A tryptophan in a long loop near the C-terminus is the most distinctive residue of this binding site, which also spans several strands and the loops beside them. The target is a DUF2948 domain-containing protein from Alphaproteobacteria.

Target sequence: MKNFHHVEQIFTEKKMKNPEKNWKPLKLKAVDDRDLSIFSDCIYQSIFVSSEVHFNKEKKSFSLALERFTWELAEGKDYNLRQVLSILTVNGVKKIDAKNIFFNNLIYNVLSISNVDDNILILLNDKNIINLEVYEWSCFLEDLDKPKWPAVTPSHLRND

The starting design is a helical minibinder of 78 residues: MTKKEQAIEEIYRKMKERYDALPEERKEEAKKMTEVEFLRRFGPMALALGEEKAKKGVSLSVKELTEIAKRLFEYAKQ

Each variant mutates the binder and is compared with the baseline, the best design so far. Every structure and effect here comes from computed models and comparisons between them, and none is measured.

## Variant 1: V62N

Binder V62, in helix 4, rests against target L106, Y108 and D126, and its backbone hydrogen-bonds to D126. Does V62N belong under stronger binder, weaker binder or no change?

Result: Stronger binder, as predicted by the models, and V62N enters the baseline. Asparagine lets go of target L106, keeps the other contacts and adds a hydrogen bond to target N125. An amide probably suits this partly polar patch because it can both pack and hydrogen-bond.

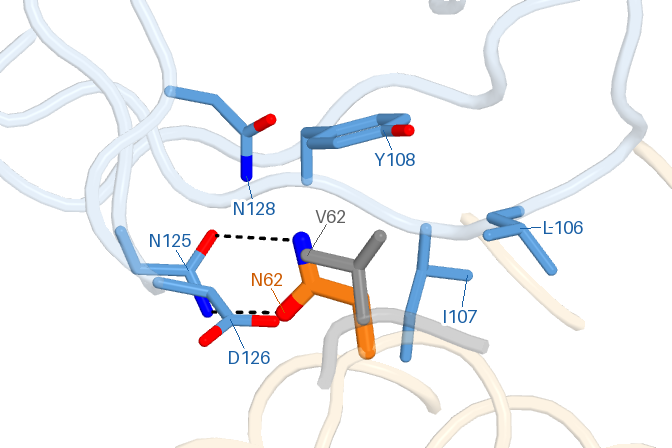
V62N beside target Y108, N125 and D126, with the old side chain gray, the new one orange and target residues blue. Here and below, any dashes link polar atoms that lie close in one sampled model; only those that persist from model to model count as bonds in the text.

## Variant 2: R18M and V36I

Binder R18, in helix 1, grazes target V152, while binder V36, in helix 3, meets target V49 and E52. How do R18M and V36I affect the thermodynamic favourability of binding?

Result: It is predicted to be about the same, so the baseline stays. Methionine settles against target V152, and isoleucine keeps valine's partners, apparently adding little.

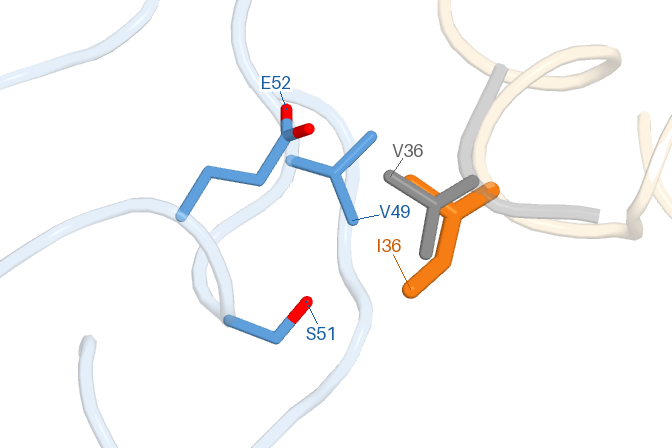
V36I beside target V49, S51 and E52.

## Variant 3: R40I and E52P

In helix 3, binder R40 forms a salt bridge with target E52 and touches target E67 and L85. The binder's own E52 has no stable contact. Is the design with R40I and E52P better, worse or equivalent?

Result: A worse binder in the model, and the pair is dropped. Isoleucine retains only target E67, and proline skims target D160. Lost arginine contacts or a helix disturbed by proline could be responsible, but the effects are not separated.

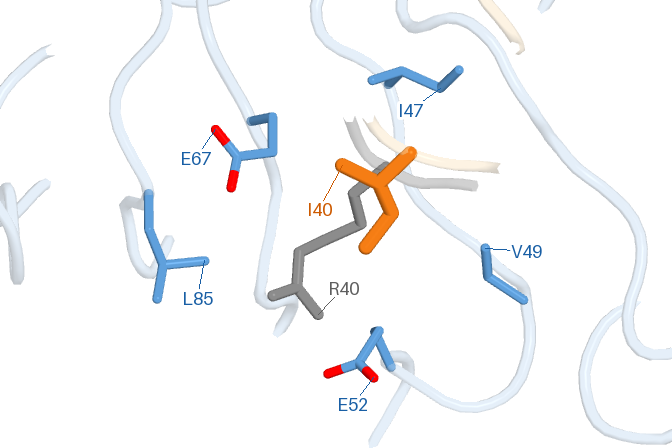
R40I beside target E52, E67 and L85.

## Variant 4: R26Q and P44Y

Binder R26, in helix 2, leans on the target's loop tryptophan, W149. Binder P44, in helix 3, touches target I47. If the baseline acquires R26Q and P44Y, which way does binding move?

Result: Upward, by a large predicted margin, and both are carried forward. Tyrosine reaches target Q45, I47 and F69 on the strands and V152 and P154 in the loop, while glutamine only brushes target K148 and W149. A ring filling this largely nonpolar space is a plausible cause, as is removing a helical proline, though neither mutation is tested alone.

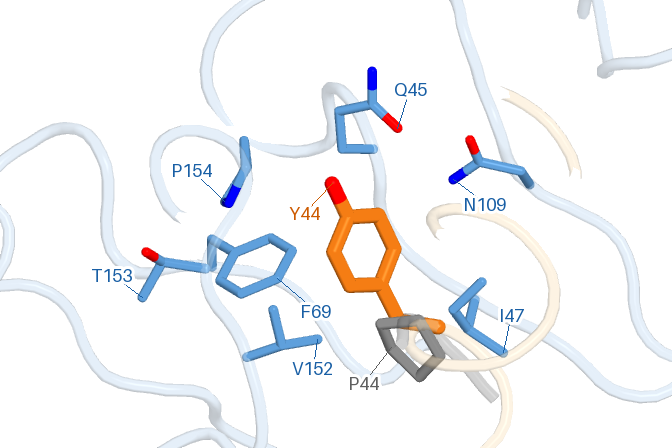
P44Y among target Q45, I47, F69, V152 and P154.

## Variant 5: L47V

Binder L47, in helix 3, lies against target I47, I107, Y108 and N109. Would L47V tighten or loosen the grip on the target?

Result: Tighten it, the model suggests, and L47V joins the baseline. Valine touches only target N109, but binder N62 regains the packing and backbone hydrogen bond with target D126 that it loses in variant 4. The smaller side chain may let helix 4 seat better.

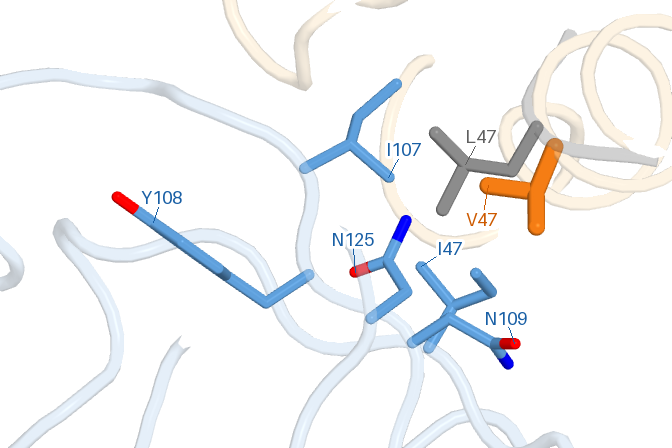
L47V beside target I47, I107, Y108 and N109.

## Variant 6: R40L

Binder R40 now forms salt bridges with target E52 and E67 and touches target A65, L66 and L85. Does R40L reduce affinity?

Result: No, predicted affinity seems steady, and the baseline keeps arginine. Leucine lies against target I47, F48, V49 and E67, so nonpolar packing may make up for the lost salt bridges.

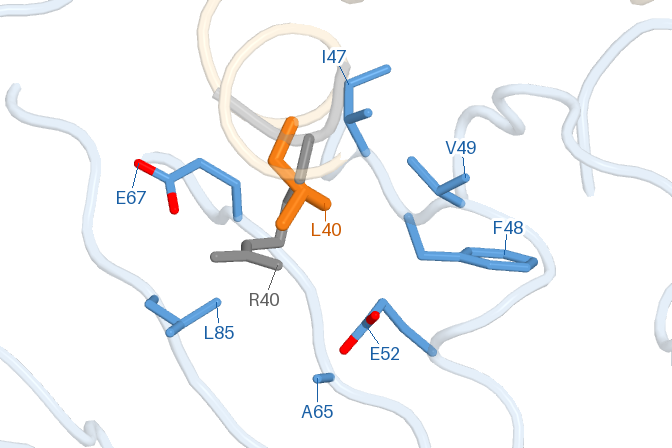
R40L among target I47, F48, V49, E52 and E67.

## Variant 7: E52M

Binder E52 pairs with target R158 but sits near the like charge of target D160. Does E52M count as stronger, weaker or no change?

Result: No change to speak of in modelled binding, so it is not kept. Methionine rests on target L157. Losing an attraction and a repulsion together may roughly cancel out.

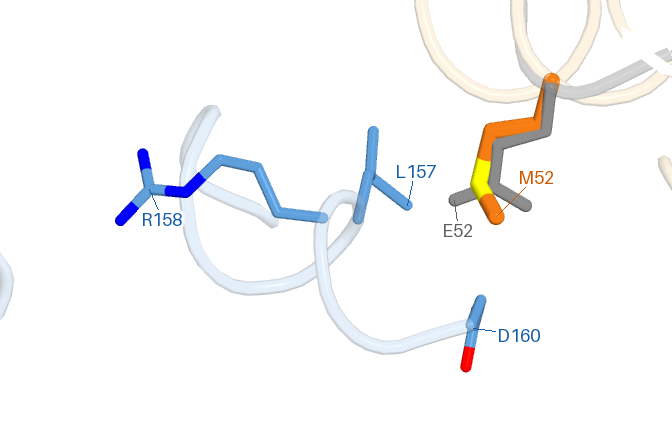
E52M beside target L157, R158 and D160.

## Variant 8: N62S

Binder N62 touches target Y108 and D126, with hydrogen bonds to target N125 and, through its backbone, D126. What does N62S do to the favourability of binding?

Result: It goes down in the model, and asparagine stays. Serine still bonds to target N125 but loses the other contacts, suggesting that this bond alone is not enough.

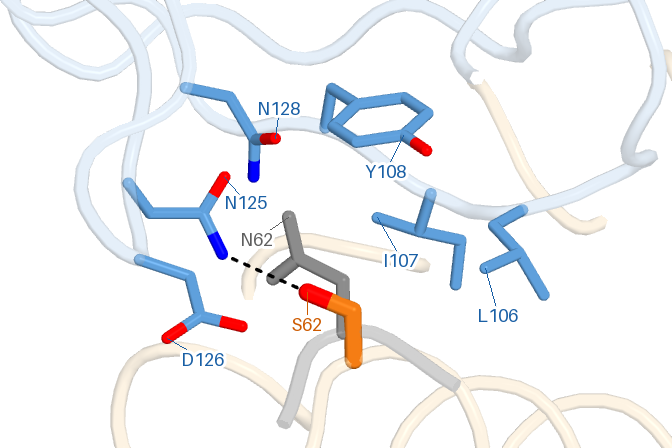
N62S beside target Y108, N125 and D126.

## Variant 9: R18F

Binder R18 only just reaches target A151 and V152. Evaluate R18F: better binder, worse binder or equivalent?

Result: Equivalent, as computed, and the baseline stands. The ring meets target V152, H156 and L157, and the contacts do not explain why this brings no gain.

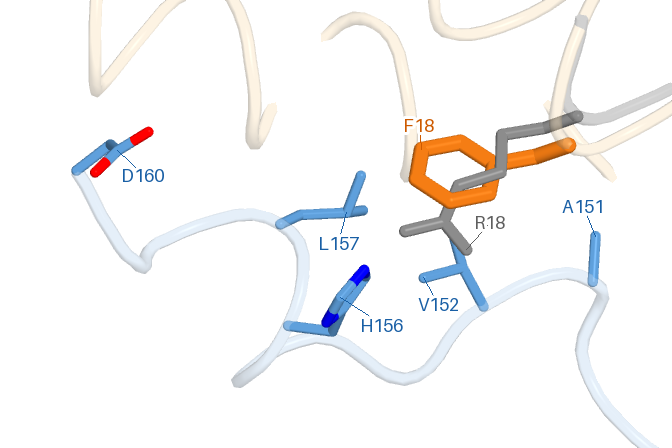
R18F beside target V152, H156 and L157.

## Variant 10: R40N and Y44V

Binder R40 holds its salt bridges to target E52 and E67, and binder Y44 nestles among target Q45, I47, F69, V152, T153 and P154. Were the baseline to take on R40N and Y44V, where would binding go?

Result: Far downward, the model predicts, and neither is kept. Asparagine hydrogen-bonds to the backbone of target V49, while valine retains only target I47, F69 and V152. Shortening both side chains probably leaves the interface underfilled, although each one's share is unknown.

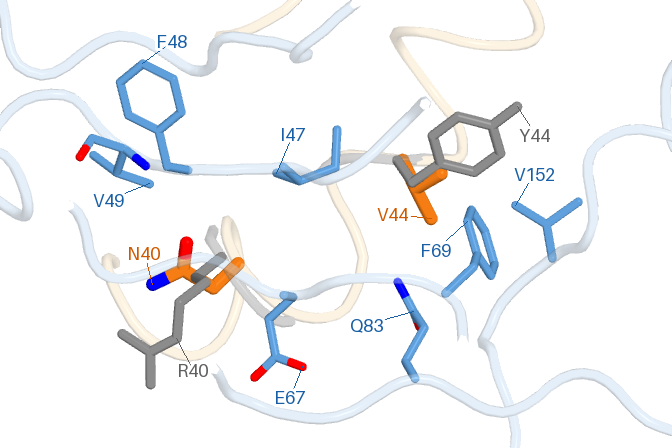
R40N and Y44V with target I47, V49, E67, F69 and V152.

## Variant 11: N62W

Binder N62 combines packing against target Y108 with hydrogen bonds to target N125 and D126. Would N62W make the grip tighter or looser?

Result: Looser, by prediction, so it is set aside. Tryptophan lies against target N125 and D126 without those hydrogen bonds and leaves Y108. Bulk seems a poor substitute for the amide's fit.

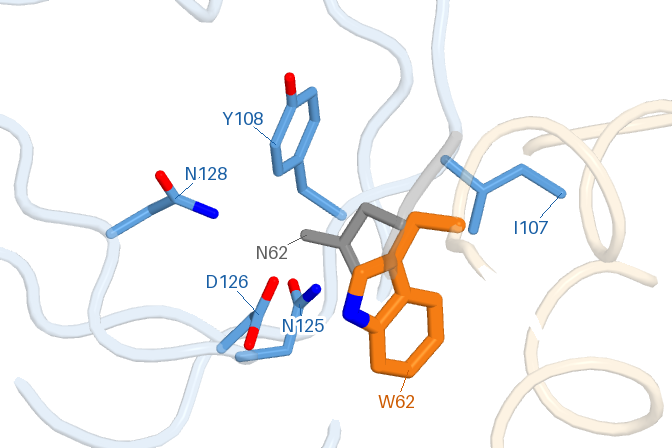
N62W beside target Y108, N125 and D126.

## Variant 12: T66I

Binder T66, in helix 4, touches target L106 and hydrogen-bonds to the backbone of target I107. Does T66I lower affinity?

Result: Yes, predicted affinity falls sharply, and threonine stays. Isoleucine touches both target residues but has no hydroxyl, which probably leaves a backbone group covered and without a partner. Binder V47 also loses target N109, and binder N62 loses target Y108.

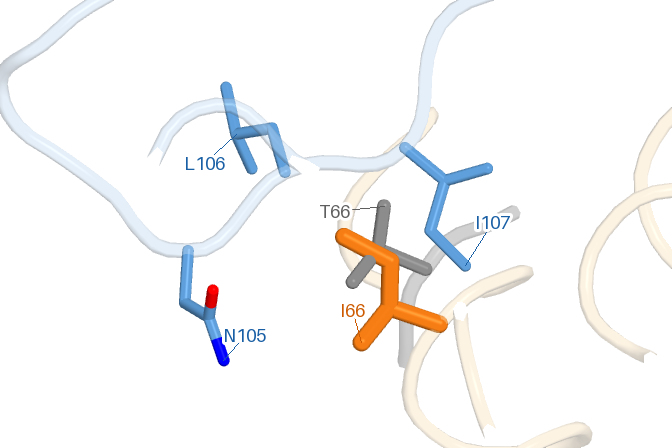
T66I beside target N105, L106 and I107.

## Variant 13: G43L

Binder G43, in helix 3, makes glancing contact with target I47 and I107. Which bin fits G43L: stronger binder, weaker binder or no change?

Result: A much weaker binder in the prediction, and it is discarded. The model cannot place the binder reliably, so no new contacts can be read. There may be no room for a large side chain where the helix passes the strands.

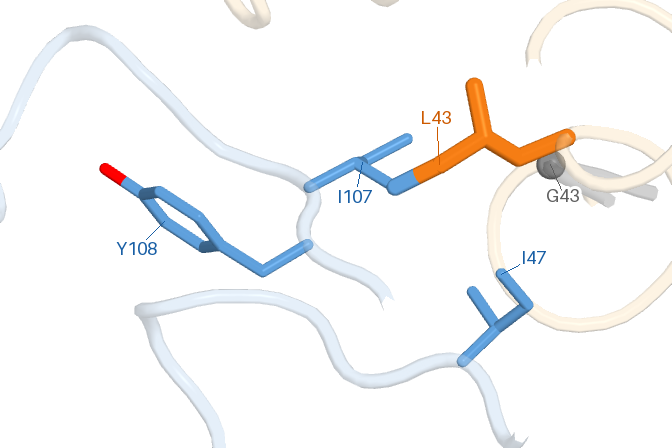
G43L beside target I47, I107 and Y108.

## Variant 14: R18L

Binder R18 sits at the fringe of target A151 and V152. How does the favourability of binding respond to R18L?

Result: It is essentially unaffected in the model, and arginine remains. Leucine contacts target V152, but as with methionine and phenylalanine, extra nonpolar contact here seems to matter little.

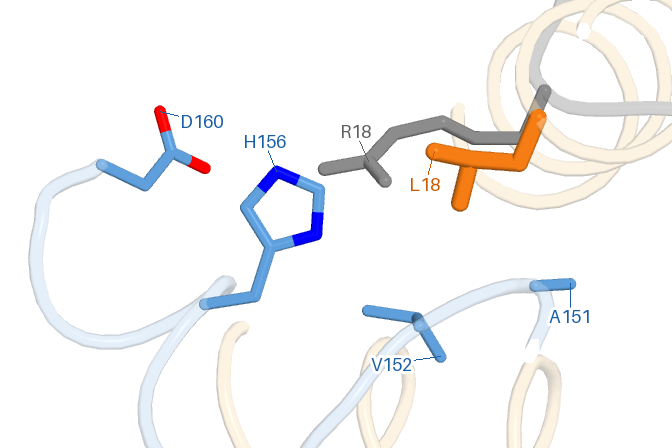
R18L beside target A151, V152 and H156.

## Variant 15: G43Y and N62Y

Binder G43 lightly touches target I47 and I107, and binder N62 engages target Y108, N125 and D126. Do G43Y and N62Y give a better, worse or equivalent binder?

Result: A far worse binder, as modelled, and both are dropped. No trustworthy arrangement of the complex emerges. Crowding would fit the results for G43L and N62W, but the loss cannot be assigned to either tyrosine.

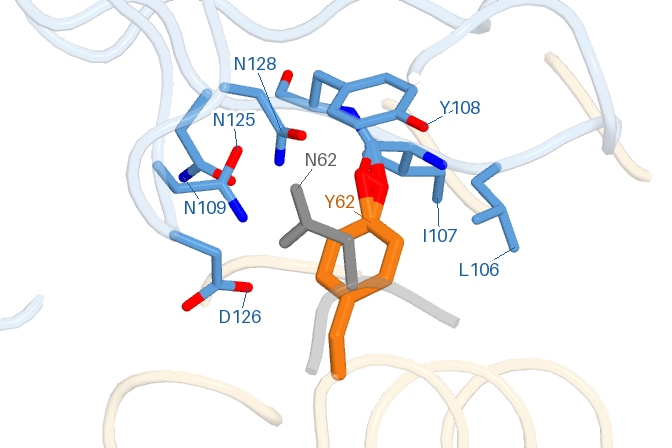
N62Y beside target Y108, N125 and D126.

## Variant 16: E35S

Binder E35, in helix 3, brushes target N105. Suppose the baseline gains E35S: in which direction does binding move?

Result: Probably nowhere, since predicted binding stays flat, and the baseline is unchanged. Serine has no lasting target contact, so glutamate's faint one likely contributes little.

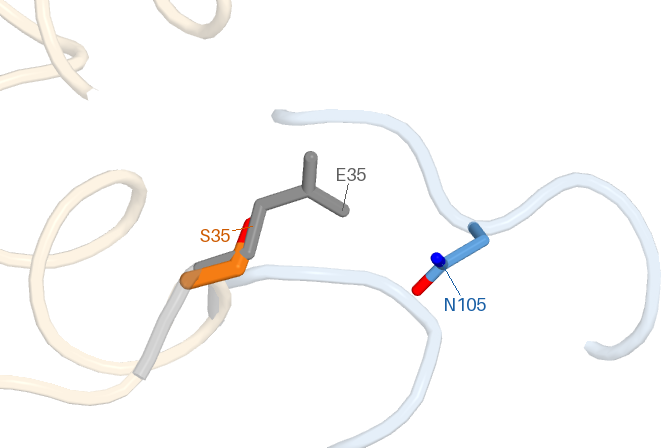
E35S beside target N105.

## Variant 17: Y44F

Binder Y44 sits between target Q45, I47 and F69 and the target loop from V152 to P154. Would Y44F tighten or loosen the hold?

Result: Neither, according to the model, and tyrosine is retained. Phenylalanine keeps the same partners and adds target L157. The ring appears to matter more than its hydroxyl.

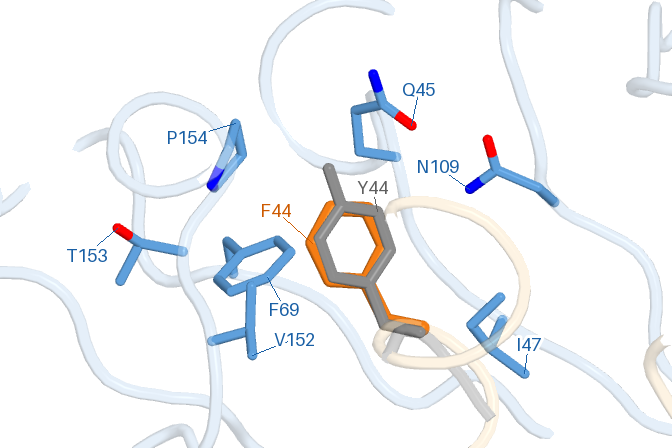
Y44F among target Q45, I47, F69, V152 and P154.

## Variant 18: E52Q

Binder E52 has its salt bridge to target R158 and its like-charged neighbour, target D160. Does E52Q cost affinity?

Result: No, computed affinity looks steady, and the baseline holds. Glutamine touches target L157 and hydrogen-bonds to its backbone, while binder R18 gains a hydrogen bond to target H156. As with methionine, gains and losses seem to balance.

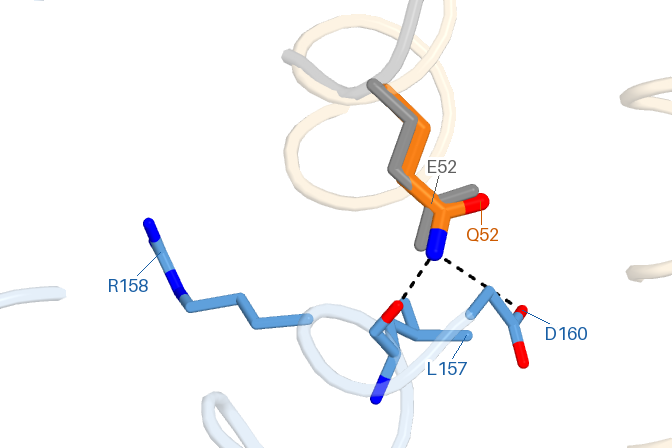
E52Q beside target L157, R158 and D160.

## Variant 19: K55L

Binder K55, in helix 3, has no persistent contact with the target. Sort K55L: stronger binder, weaker binder or no change?

Result: No real change is predicted, and lysine stays. Leucine also finds no steady partner, which likely explains the flat outcome.

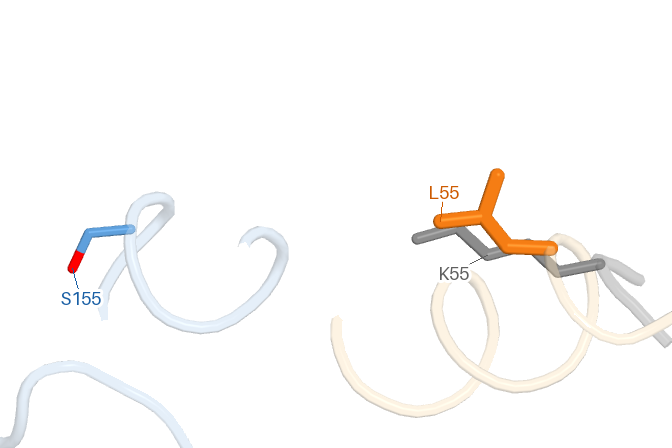
K55L with target S155.

## What the target wants

The best design carries R26Q, P44Y, L47V and V62N. It is predicted to bind far better than the starting design, and its interface is modelled with confidence.

Final sequence: MTKKEQAIEEIYRKMKERYDALPEEQKEEAKKMTEVEFLRRFGYMAVALGEEKAKKGVSLSNKELTEIAKRLFEYAKQ

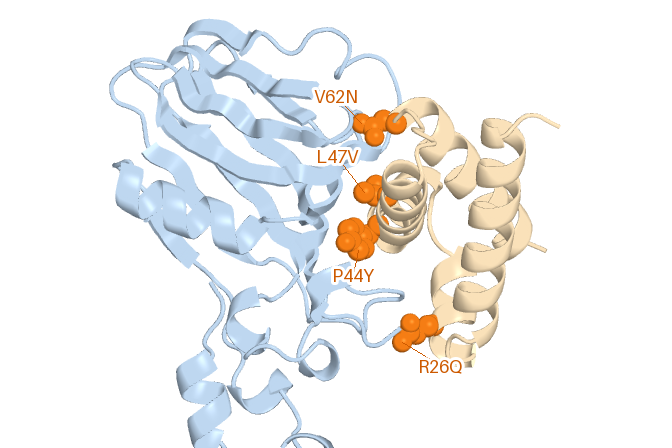
The whole final complex, with the target pale blue, the binder pale orange and the side chains from R26Q, P44Y, L47V and V62N as orange spheres.

In binder helix 3, the predictions favor an aromatic ring at position 44, either tyrosine or phenylalanine, between the target's strands and its C-terminal loop. Nearby they favor small residues: glycine at 43, and valine over leucine at 47. Position 40 accepts either arginine, which pairs with target E52 and E67, or leucine, which uses the neighbouring nonpolar surface.

In binder helix 4, the predictions favor compact polar side chains that both pack and hydrogen-bond: asparagine at 62, against target Y108, N125 and D126, and threonine at 66, bonded to the backbone of target I107.

The substitutions tried at binder positions 18, 35, 36 and 55 bring no predicted gain, nor does methionine or glutamine at 52. The models argue against bulk at 43, serine or tryptophan at 62, and isoleucine at 66. They also disfavor R40I combined with E52P, and shortening the side chains at 40 and 44 together.